Changing a minibinder against a fish rhodanese domain

The target was a rhodanese domain-containing protein from Percomorphaceae, a large group of fishes, and the sequence used may be just one domain of it. Its binding site centred on a helix whose exposed face mixes polar side chains with small and nonpolar ones.

Target sequence: MAGADSGTVSYEELKQLLANNPNLFLVDVRNKDEWDNGHIPRAIHIQLDTVEAAFSMNPEDFRAKYGVGKPPLDSPNMVFYCRTGKRSAQGLCKVKHMGYVNVRNYPGSYTEWSEREGRGSS

Starting binder, 87 residues: SEEELRKEFDDLYSLIMAGVMMMGREVSPEEYKRVKREAERKHLERFIRNGGRLSDEDLVEIVKFILKILGMPEESEEELLKFLRMP

Computed backbone of the complex, before any changes:
Amino acid sequence: MAGADSGTVSYEELKQLLANNPNLFLVDVRNKDEWDNGHIPRAIHIQLDTVEAAFSMNPEDFRAKYGVGKPPLDSPNMVFYCRTGKRSAQGLCKVKHMGYVNVRNYPGSYTEWSEREGRGSS
Amino acid sequence: SEEELRKEFDDLYSLIMAGVMMMGREVSPEEYKRVKREAERKHLERFIRNGGRLSDEDLVEIVKFILKILGMPEESEEELLKFLRMP
């Protein structure tokens, strides 16, 4: 069922994107200490307070700084996450109003990801 | 400073609108800018006067105002406040 609410992905959908979409553009907007302590595979790190500056760069400068190509405005492949979904929703709002109309949030974010991948005892 | 407090209000606004969008309300760039101006006109002066401090009552007032402008049901308030209060 492709009943995605506009702007979100689930854990299961993110797993599918990671496995099957080589064009996935996954952004971690957490701070550096959080990133250094673990992050989702294939993510690039663009801290929330630098998101507007990052997506204002020309493509050459973006690639030089982040090591990957800057996505086009209409990319359907952009997903943002943070620790709990709050900062990433804020970052998503910022880039959406810069013209990235298809960007989506992973609201479970690293809290859900790390729990699901690590299978915590309870 | 007043400039720092204006930035804090902008951050609050963007967070509220991020919550609105996560609840399924699409907001065009034009609507986003219009609602921002209305929120500033209604609430910014008091926000600055209070030094950027928000009581729960002040936050609820701003949220209610924005939801009303967007035509969202009153029931949306609780869900949006839950999002805003996430750690």

Every structure and binding outcome here was predicted, and none was measured.

The target helix presented K86, A89, Q90, L92, C93, K94, K96 and H97. The starting binder lay along it with helix 1, while helix 2 met target H97 and the end of helix 4 met target K86. Each mutant was made from, and compared with, the best design so far, called the baseline.

The first mutant carried M22Q, at a helix 1 methionine that rested on target A89. Predicted binding was about the same, and the starting design remained the baseline. The glutamine only grazed target A89 and N105, suggesting that the methionine had contributed little in this pose.

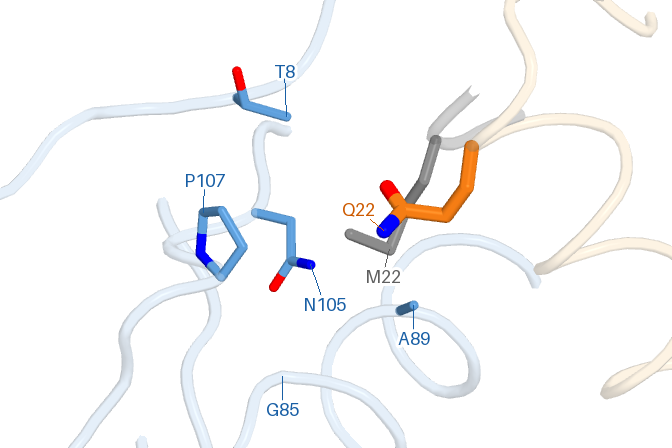
M22Q near target A89 and N105, with the old side chain in gray, the new one in orange and target residues in blue. Here and below, any dashes link polar atoms that lie close in one sampled model; the text goes by what most predictions agree on, which may be fewer bonds.

Y13F, S14V and K33R came together. Binder S14, on helix 1, had hydrogen-bonded to target Q90, while Y13 and K33 had no lasting contact. The mutant far outperformed the starting design in silico and became the baseline. V14 packed against target Q90, C93 and K94, and F13 and R33 stayed clear. Binder A18 also reached target Q90 and M22 reached L92, while D11 lost its backbone hydrogen bond to Q90. Valine probably suited the cysteine and the neighbouring carbon chains, although no change was tested alone.

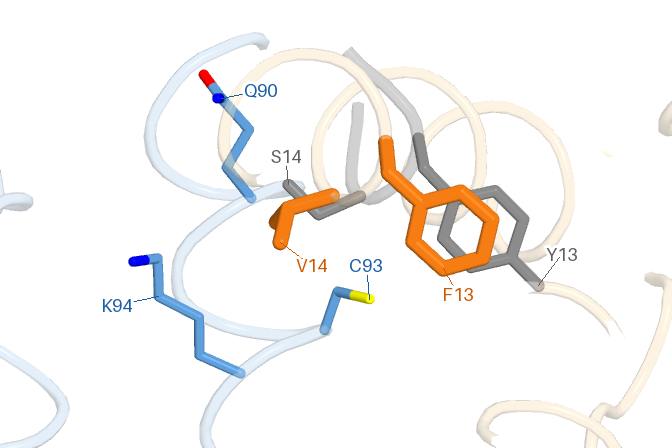
S14V and Y13F with target Q90, C93 and K94.

M22Q was tried again, now that the methionine lay against target A89, L92 and N105. Predicted binding was weaker, and the change was dropped. The glutamine hydrogen-bonded to target N105 but gave up the packing, and binder A18 lost target Q90. In this setting, a hydrogen bond apparently did not repay the lost nonpolar contact.

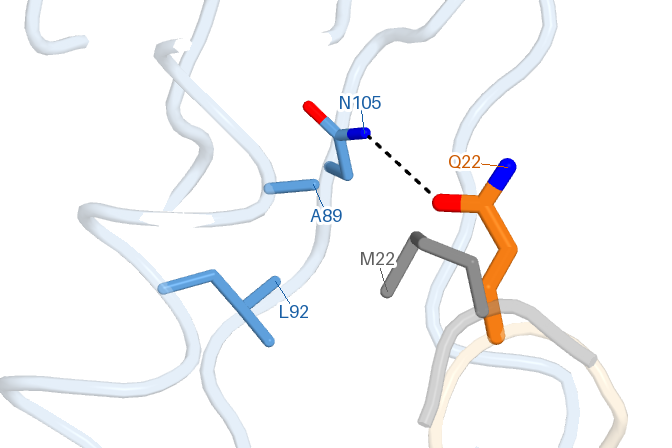
M22Q beside target A89, L92 and N105.

F83Y added a hydroxyl to a helix 4 ring that sat against target K86 and A89. This mutant underperformed in silico and was set aside. The tyrosine kept only K86, and binder M22 lost target L92. The hydroxyl may have been awkward to accommodate beside the nonpolar alanine.

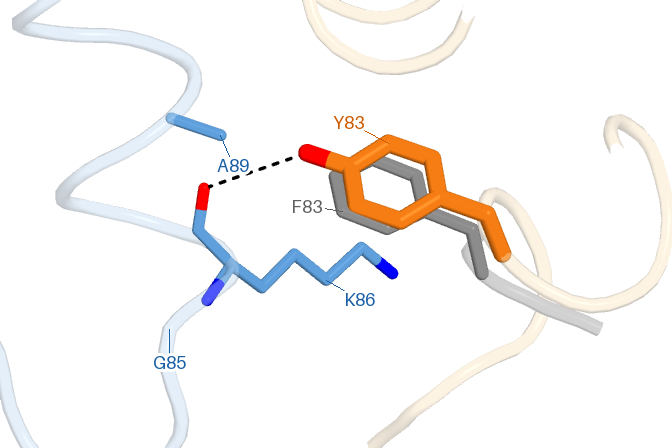
F83Y beside target G85, K86 and A89.

The next mutant combined M22Q with V63A and L84V. Binder M22 touched target A89, L92 and N105, V63 on helix 3 made no steady contact, and L84 on helix 4 formed a backbone hydrogen bond to target K86. Predicted binding hardly moved, so the baseline stood. Q22 packed on target A89, and V84 kept the bond, which needs no particular side chain. The contacts did not explain why M22Q was tolerated in this company.

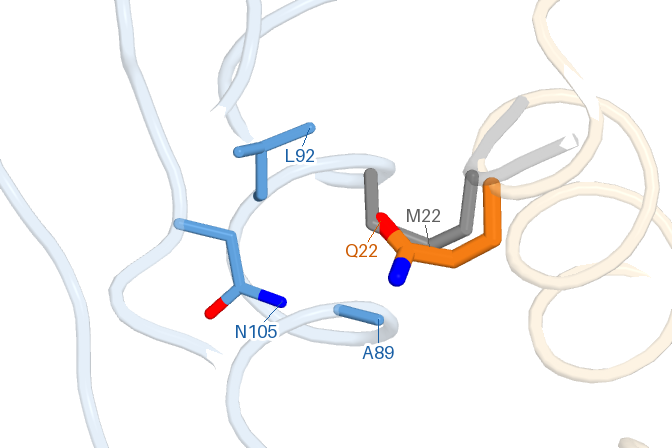
M22Q with target A89, L92 and N105.

V14S, M22E, P29M and N50E followed. Binder V14 had covered target Q90, C93 and K94, and M22 had covered A89, L92 and N105, while P29 and N50 on helix 2 had no stable contacts. The result was a large predicted loss, and the mutant was discarded. No reliable pose emerged. Making both nonpolar contact residues polar was a plausible cause, but the blame could not be divided.

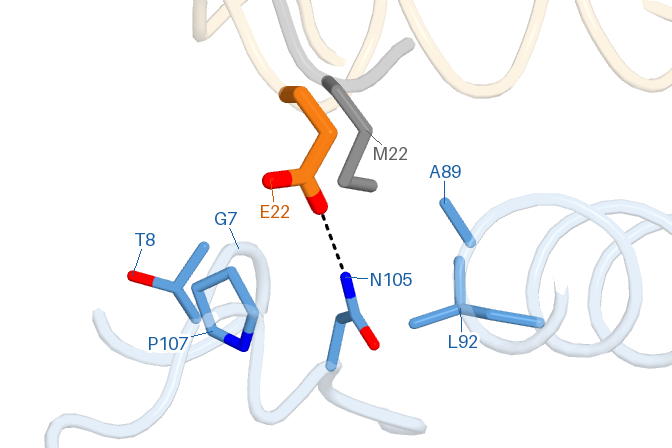
M22E near target A89, L92 and N105.

Another mutant carried E8A, L15D, F83L and L84V. On helix 1, E8 was free of the target and L15 leaned on target K86 and Q90. Binder F83 touched target K86 and A89, and the L84 backbone bonded to K86. Predicted binding was much stronger, making this the new baseline.

The pose had shifted. Binder D15 hydrogen-bonded to target Q90, and the backbones of L83 and V84 both bonded to target K86. Binder M22 traded target L92 and N105 for K86, and V14 left target C93. In the loop after helix 1, E26 reached target S6 and V27 made a backbone hydrogen bond to target K96. Aspartate is a natural partner for a glutamine amide, and the smaller side chains may have let the binder settle differently, but the gain belonged to the set.

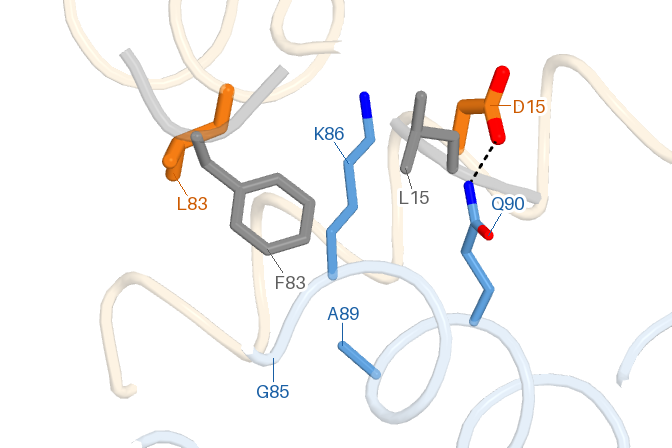
L15D and F83L with target K86, A89 and Q90.

K82R altered a helix 4 residue with no steady target contact. There was neither a predicted gain nor a loss, and lysine was retained. The arginine kept the same charge and likewise stayed off the target.

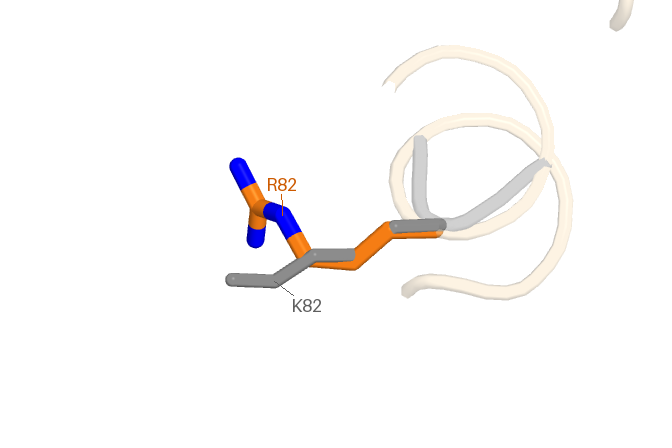
K82R, with no target residue close enough to be drawn.

D15E, M22F, V27G and R33H each fell on a contact. Binder D15 bonded to target Q90, M22 packed against K86 and A89, and the V27 backbone bonded to K96. R33, on helix 2, by now lay against target H97 and hydrogen-bonded to its backbone. The mutant underperformed badly in silico and was not kept. It could not be placed on the target with confidence. Altered reach at binder positions 15 and 33, a bulky ring at 22 or a looser loop could each have contributed.

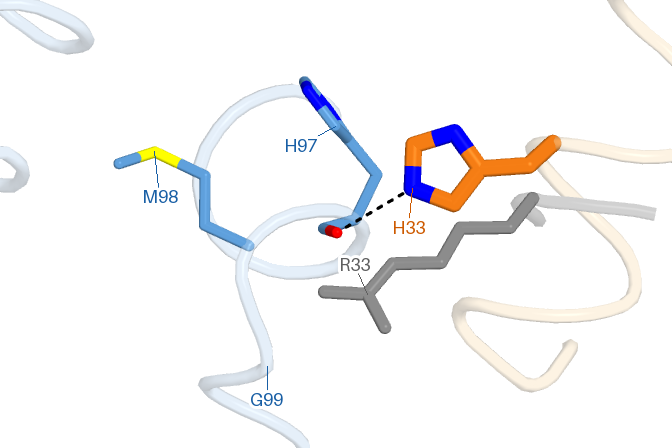
R33H near target H97, M98 and G99.

M21V shortened a helix 1 side chain that contacted target C93 and K96. It gave a predicted gain and was carried into the baseline. The valine packed against target L92 instead, and binder K36 came to rest on target H97. Since this change was made alone, the gain was its own, perhaps because a compact nonpolar group let the helices fit more closely.

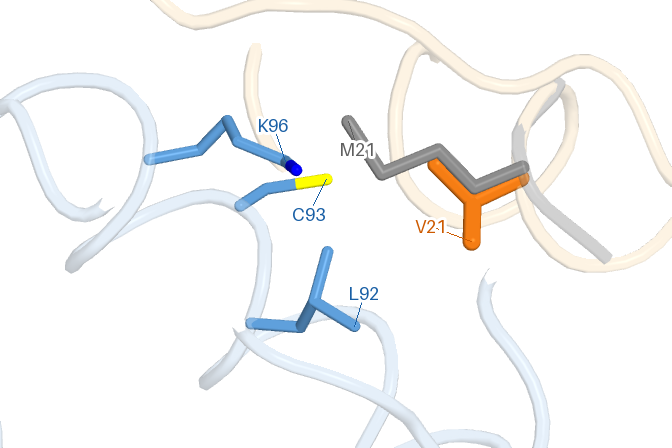
M21V with target L92, C93 and K96.

A18Y, E26D and P29L were then combined. Binder A18 sat against target A89 and Q90, E26 skimmed D5, S6 and G7, and P29 now packed against K96, G99 and V101. Predicted binding was far weaker, leaving the baseline in place. There was no dependable pose to inspect. A tyrosine probably could not fit where alanine faced the target helix, though the other changes may have added to the loss.

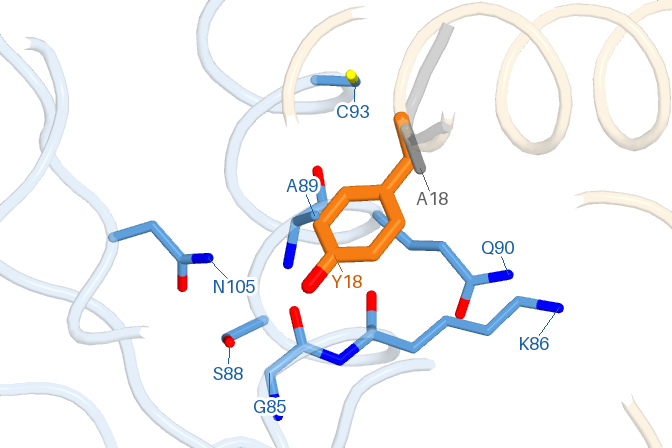
A18Y laid onto the baseline's pose, near target A89, Q90 and C93.

P29E replaced the proline near the start of helix 2, which touched target K96, G99 and V101. A predicted loss followed, so proline stayed. The glutamate kept target K96 and V101, lost G99 and formed no salt bridge with the lysine. Proline's compact, rigid ring may have suited this spot better than a flexible chain.

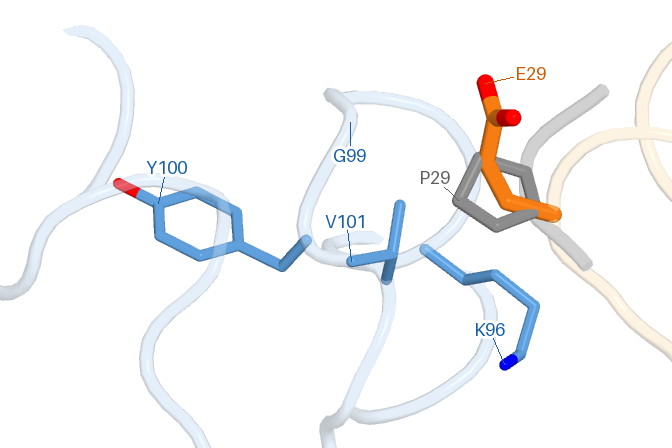
P29E beside target K96, G99 and V101.

A18Q, M22Y and Y32M were made together. Binder A18 contacted target A89 and Q90, M22 contacted K86 and A89, and Y32 on helix 2 lay across C93, K96 and H97. The mutant fell far below the baseline in silico and was abandoned. Q18 added target K86 to its contacts and M32 kept the tyrosine's partners, but Y22 lost steady contact and binder M86 no longer packed on target K86. Larger residues at 18 and 22 may have disturbed the seating of helix 1.

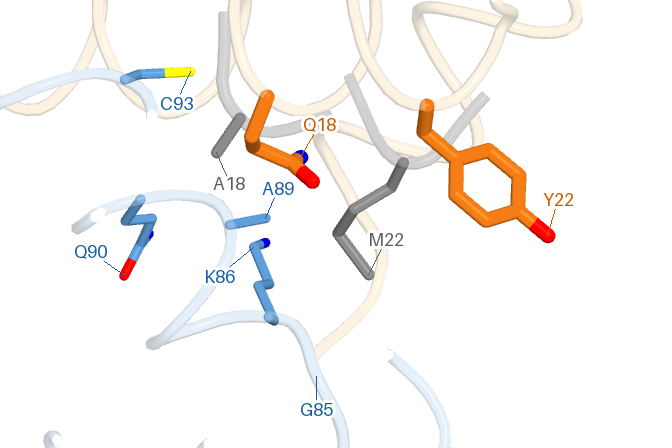
A18Q and M22Y near target K86, A89 and Q90.

The next changes were V14A, V21Y and Y32F. Binder V14 touched target Q90 and K94, V21 touched L92, and Y32 spanned C93, K96 and H97. Predicted binding weakened sharply, and the baseline was kept. No convincing pose was found. Crowding at position 21 would fit the earlier preference for a smaller residue there, but reduced packing at 14 or the missing hydroxyl at 32 could also have mattered.

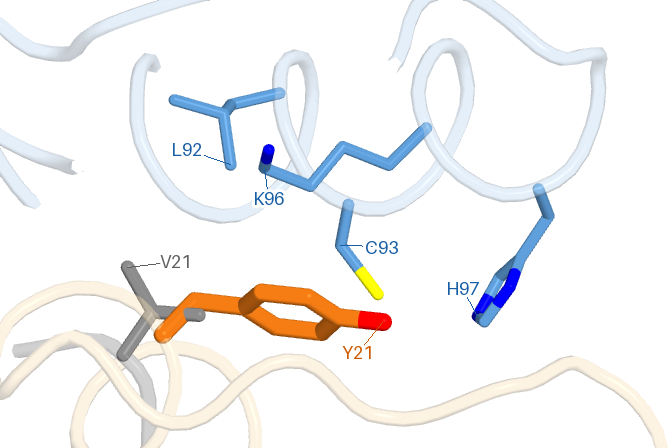
V21Y near target L92, C93, K96 and H97.

I16L exchanged isomers at a helix 1 position without steady target contact. The mutant performed much like the baseline in silico and was not adopted. Leucine also stayed out of the interface.

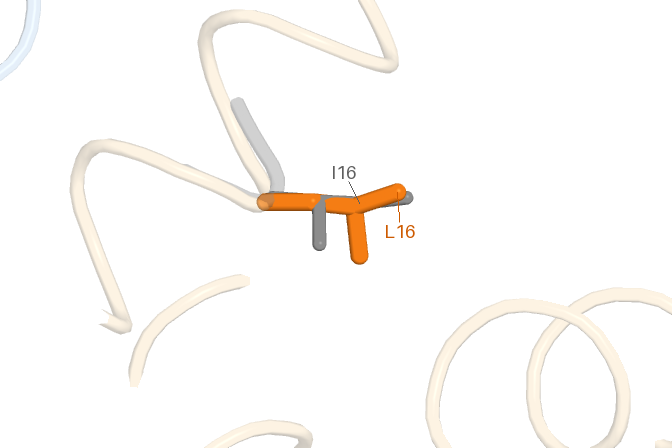
I16L, with no target residue within drawing range.

M86T changed a residue in the binder's tail that packed against target K86 and bonded to it through the backbone. Predicted binding was essentially unchanged, so methionine remained. Threonine kept the bond but not the packing, and binder K36 lost target H97. Both lost contacts seemed dispensable.

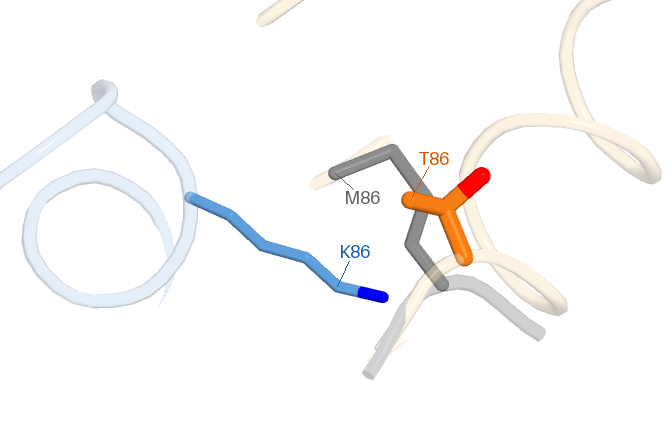
M86T beside target K86.

K7D, E26Q and R85W came next. Binder K7 on helix 1 lay near the like-charged target K94, E26 brushed D5, S6 and G7, and R85 on helix 4 brushed K86. The prediction showed no clear difference, and the baseline held. D7 made no steady contact, W85 still only brushed target K86, and Q26 hydrogen-bonded to target D5 and S6 while packing on S6 and G7. These seemingly favourable adjustments may have been too peripheral to matter.

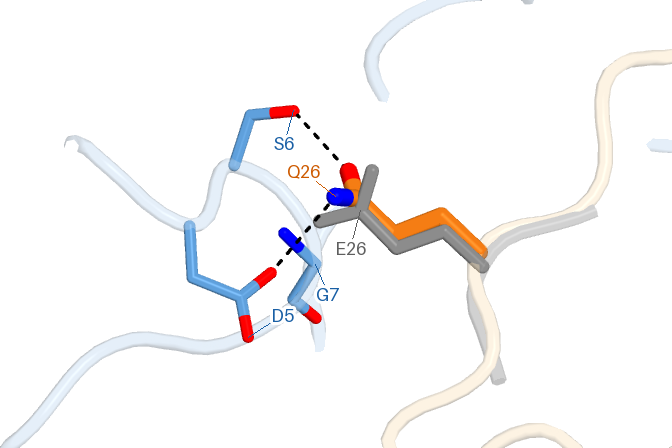
E26Q with target D5, S6 and G7.

E26K, Y32W and P87Y formed another mutant. Binder E26 lightly touched target D5, S6 and G7, Y32 packed against C93, K96 and H97, and the terminal P87 grazed K86. It suffered a large predicted loss and was dropped. Its pose was uncertain. Tryptophan may have been too large for position 32, the most engaged of the three, but it was never tested alone.

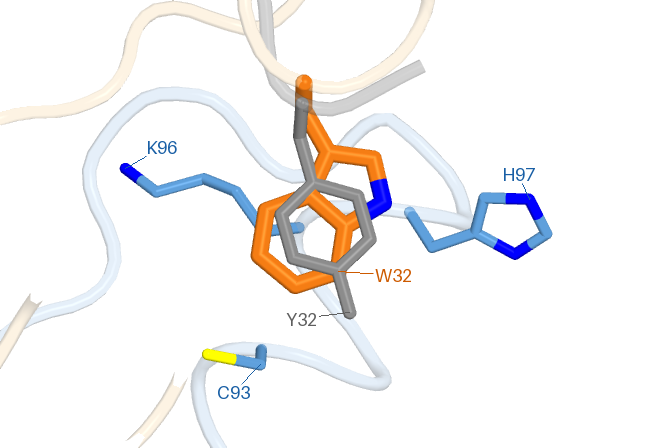
Y32W laid onto the baseline's pose, beside target C93, K96 and H97.

P29L was tested by itself, replacing the proline against target K96, G99 and V101. Predicted binding was weaker, and the change was not retained. Leucine kept the same partners and binder K7 gained a salt bridge to target E52, but V21 lost target L92. As with glutamate, the loss suggested that proline's shape or backbone restraint mattered.

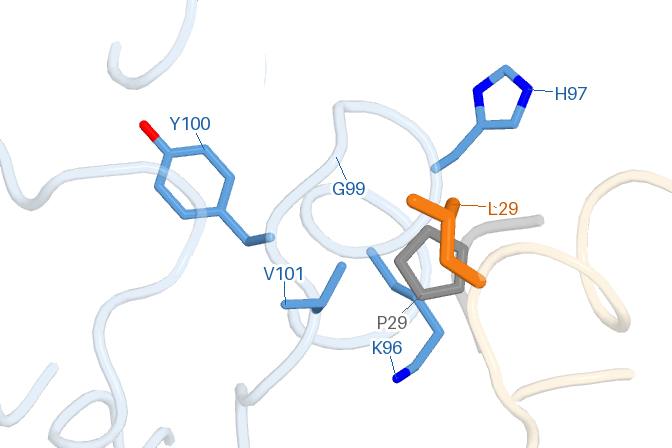
P29L beside target K96, G99 and V101.

The best design was therefore the baseline established by M21V, which also carried E8A, Y13F, S14V, L15D, K33R, F83L and L84V. It far outperformed the starting design in silico and had a confidently predicted interface.

Final sequence: SEEELRKAFDDLFVDIMAGVVMMGREVSPEEYRRVKREAERKHLERFIRNGGRLSDEDLVEIVKFILKILGMPEESEEELLKLVRMP

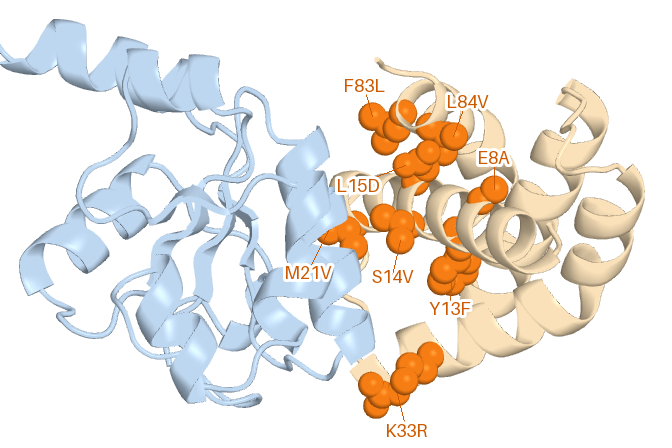
The final complex, with the target in pale blue, the binder in pale orange and side chains that differ from the start as orange spheres.

The predictions favoured compact nonpolar side chains along binder helix 1: valine at 14 against target Q90 and K94, alanine at 18 against A89 and Q90, and valine at 21 against L92. Beside them, methionine at 22 covered target K86 and A89, and aspartate at 15 hydrogen-bonded to Q90. On helix 2, they favoured proline at 29 against target K96, G99 and V101, with Y32 and R33 meeting target H97. Backbone hydrogen bonds anchored both ends of the site, from binder 27 to target K96 and from binder 83, 84 and 86 to target K86, with some freedom of side chain at 84 and 86.

Only the preferences for V21 and P29 rested on single changes in the final pose, and most others were inferred from groups. The predictions argued against replacing that proline and, less directly, against aromatic bulk at binder 18, 21 and 22 or tryptophan at 32. Extra polar contacts at the rim brought no evident predicted gain.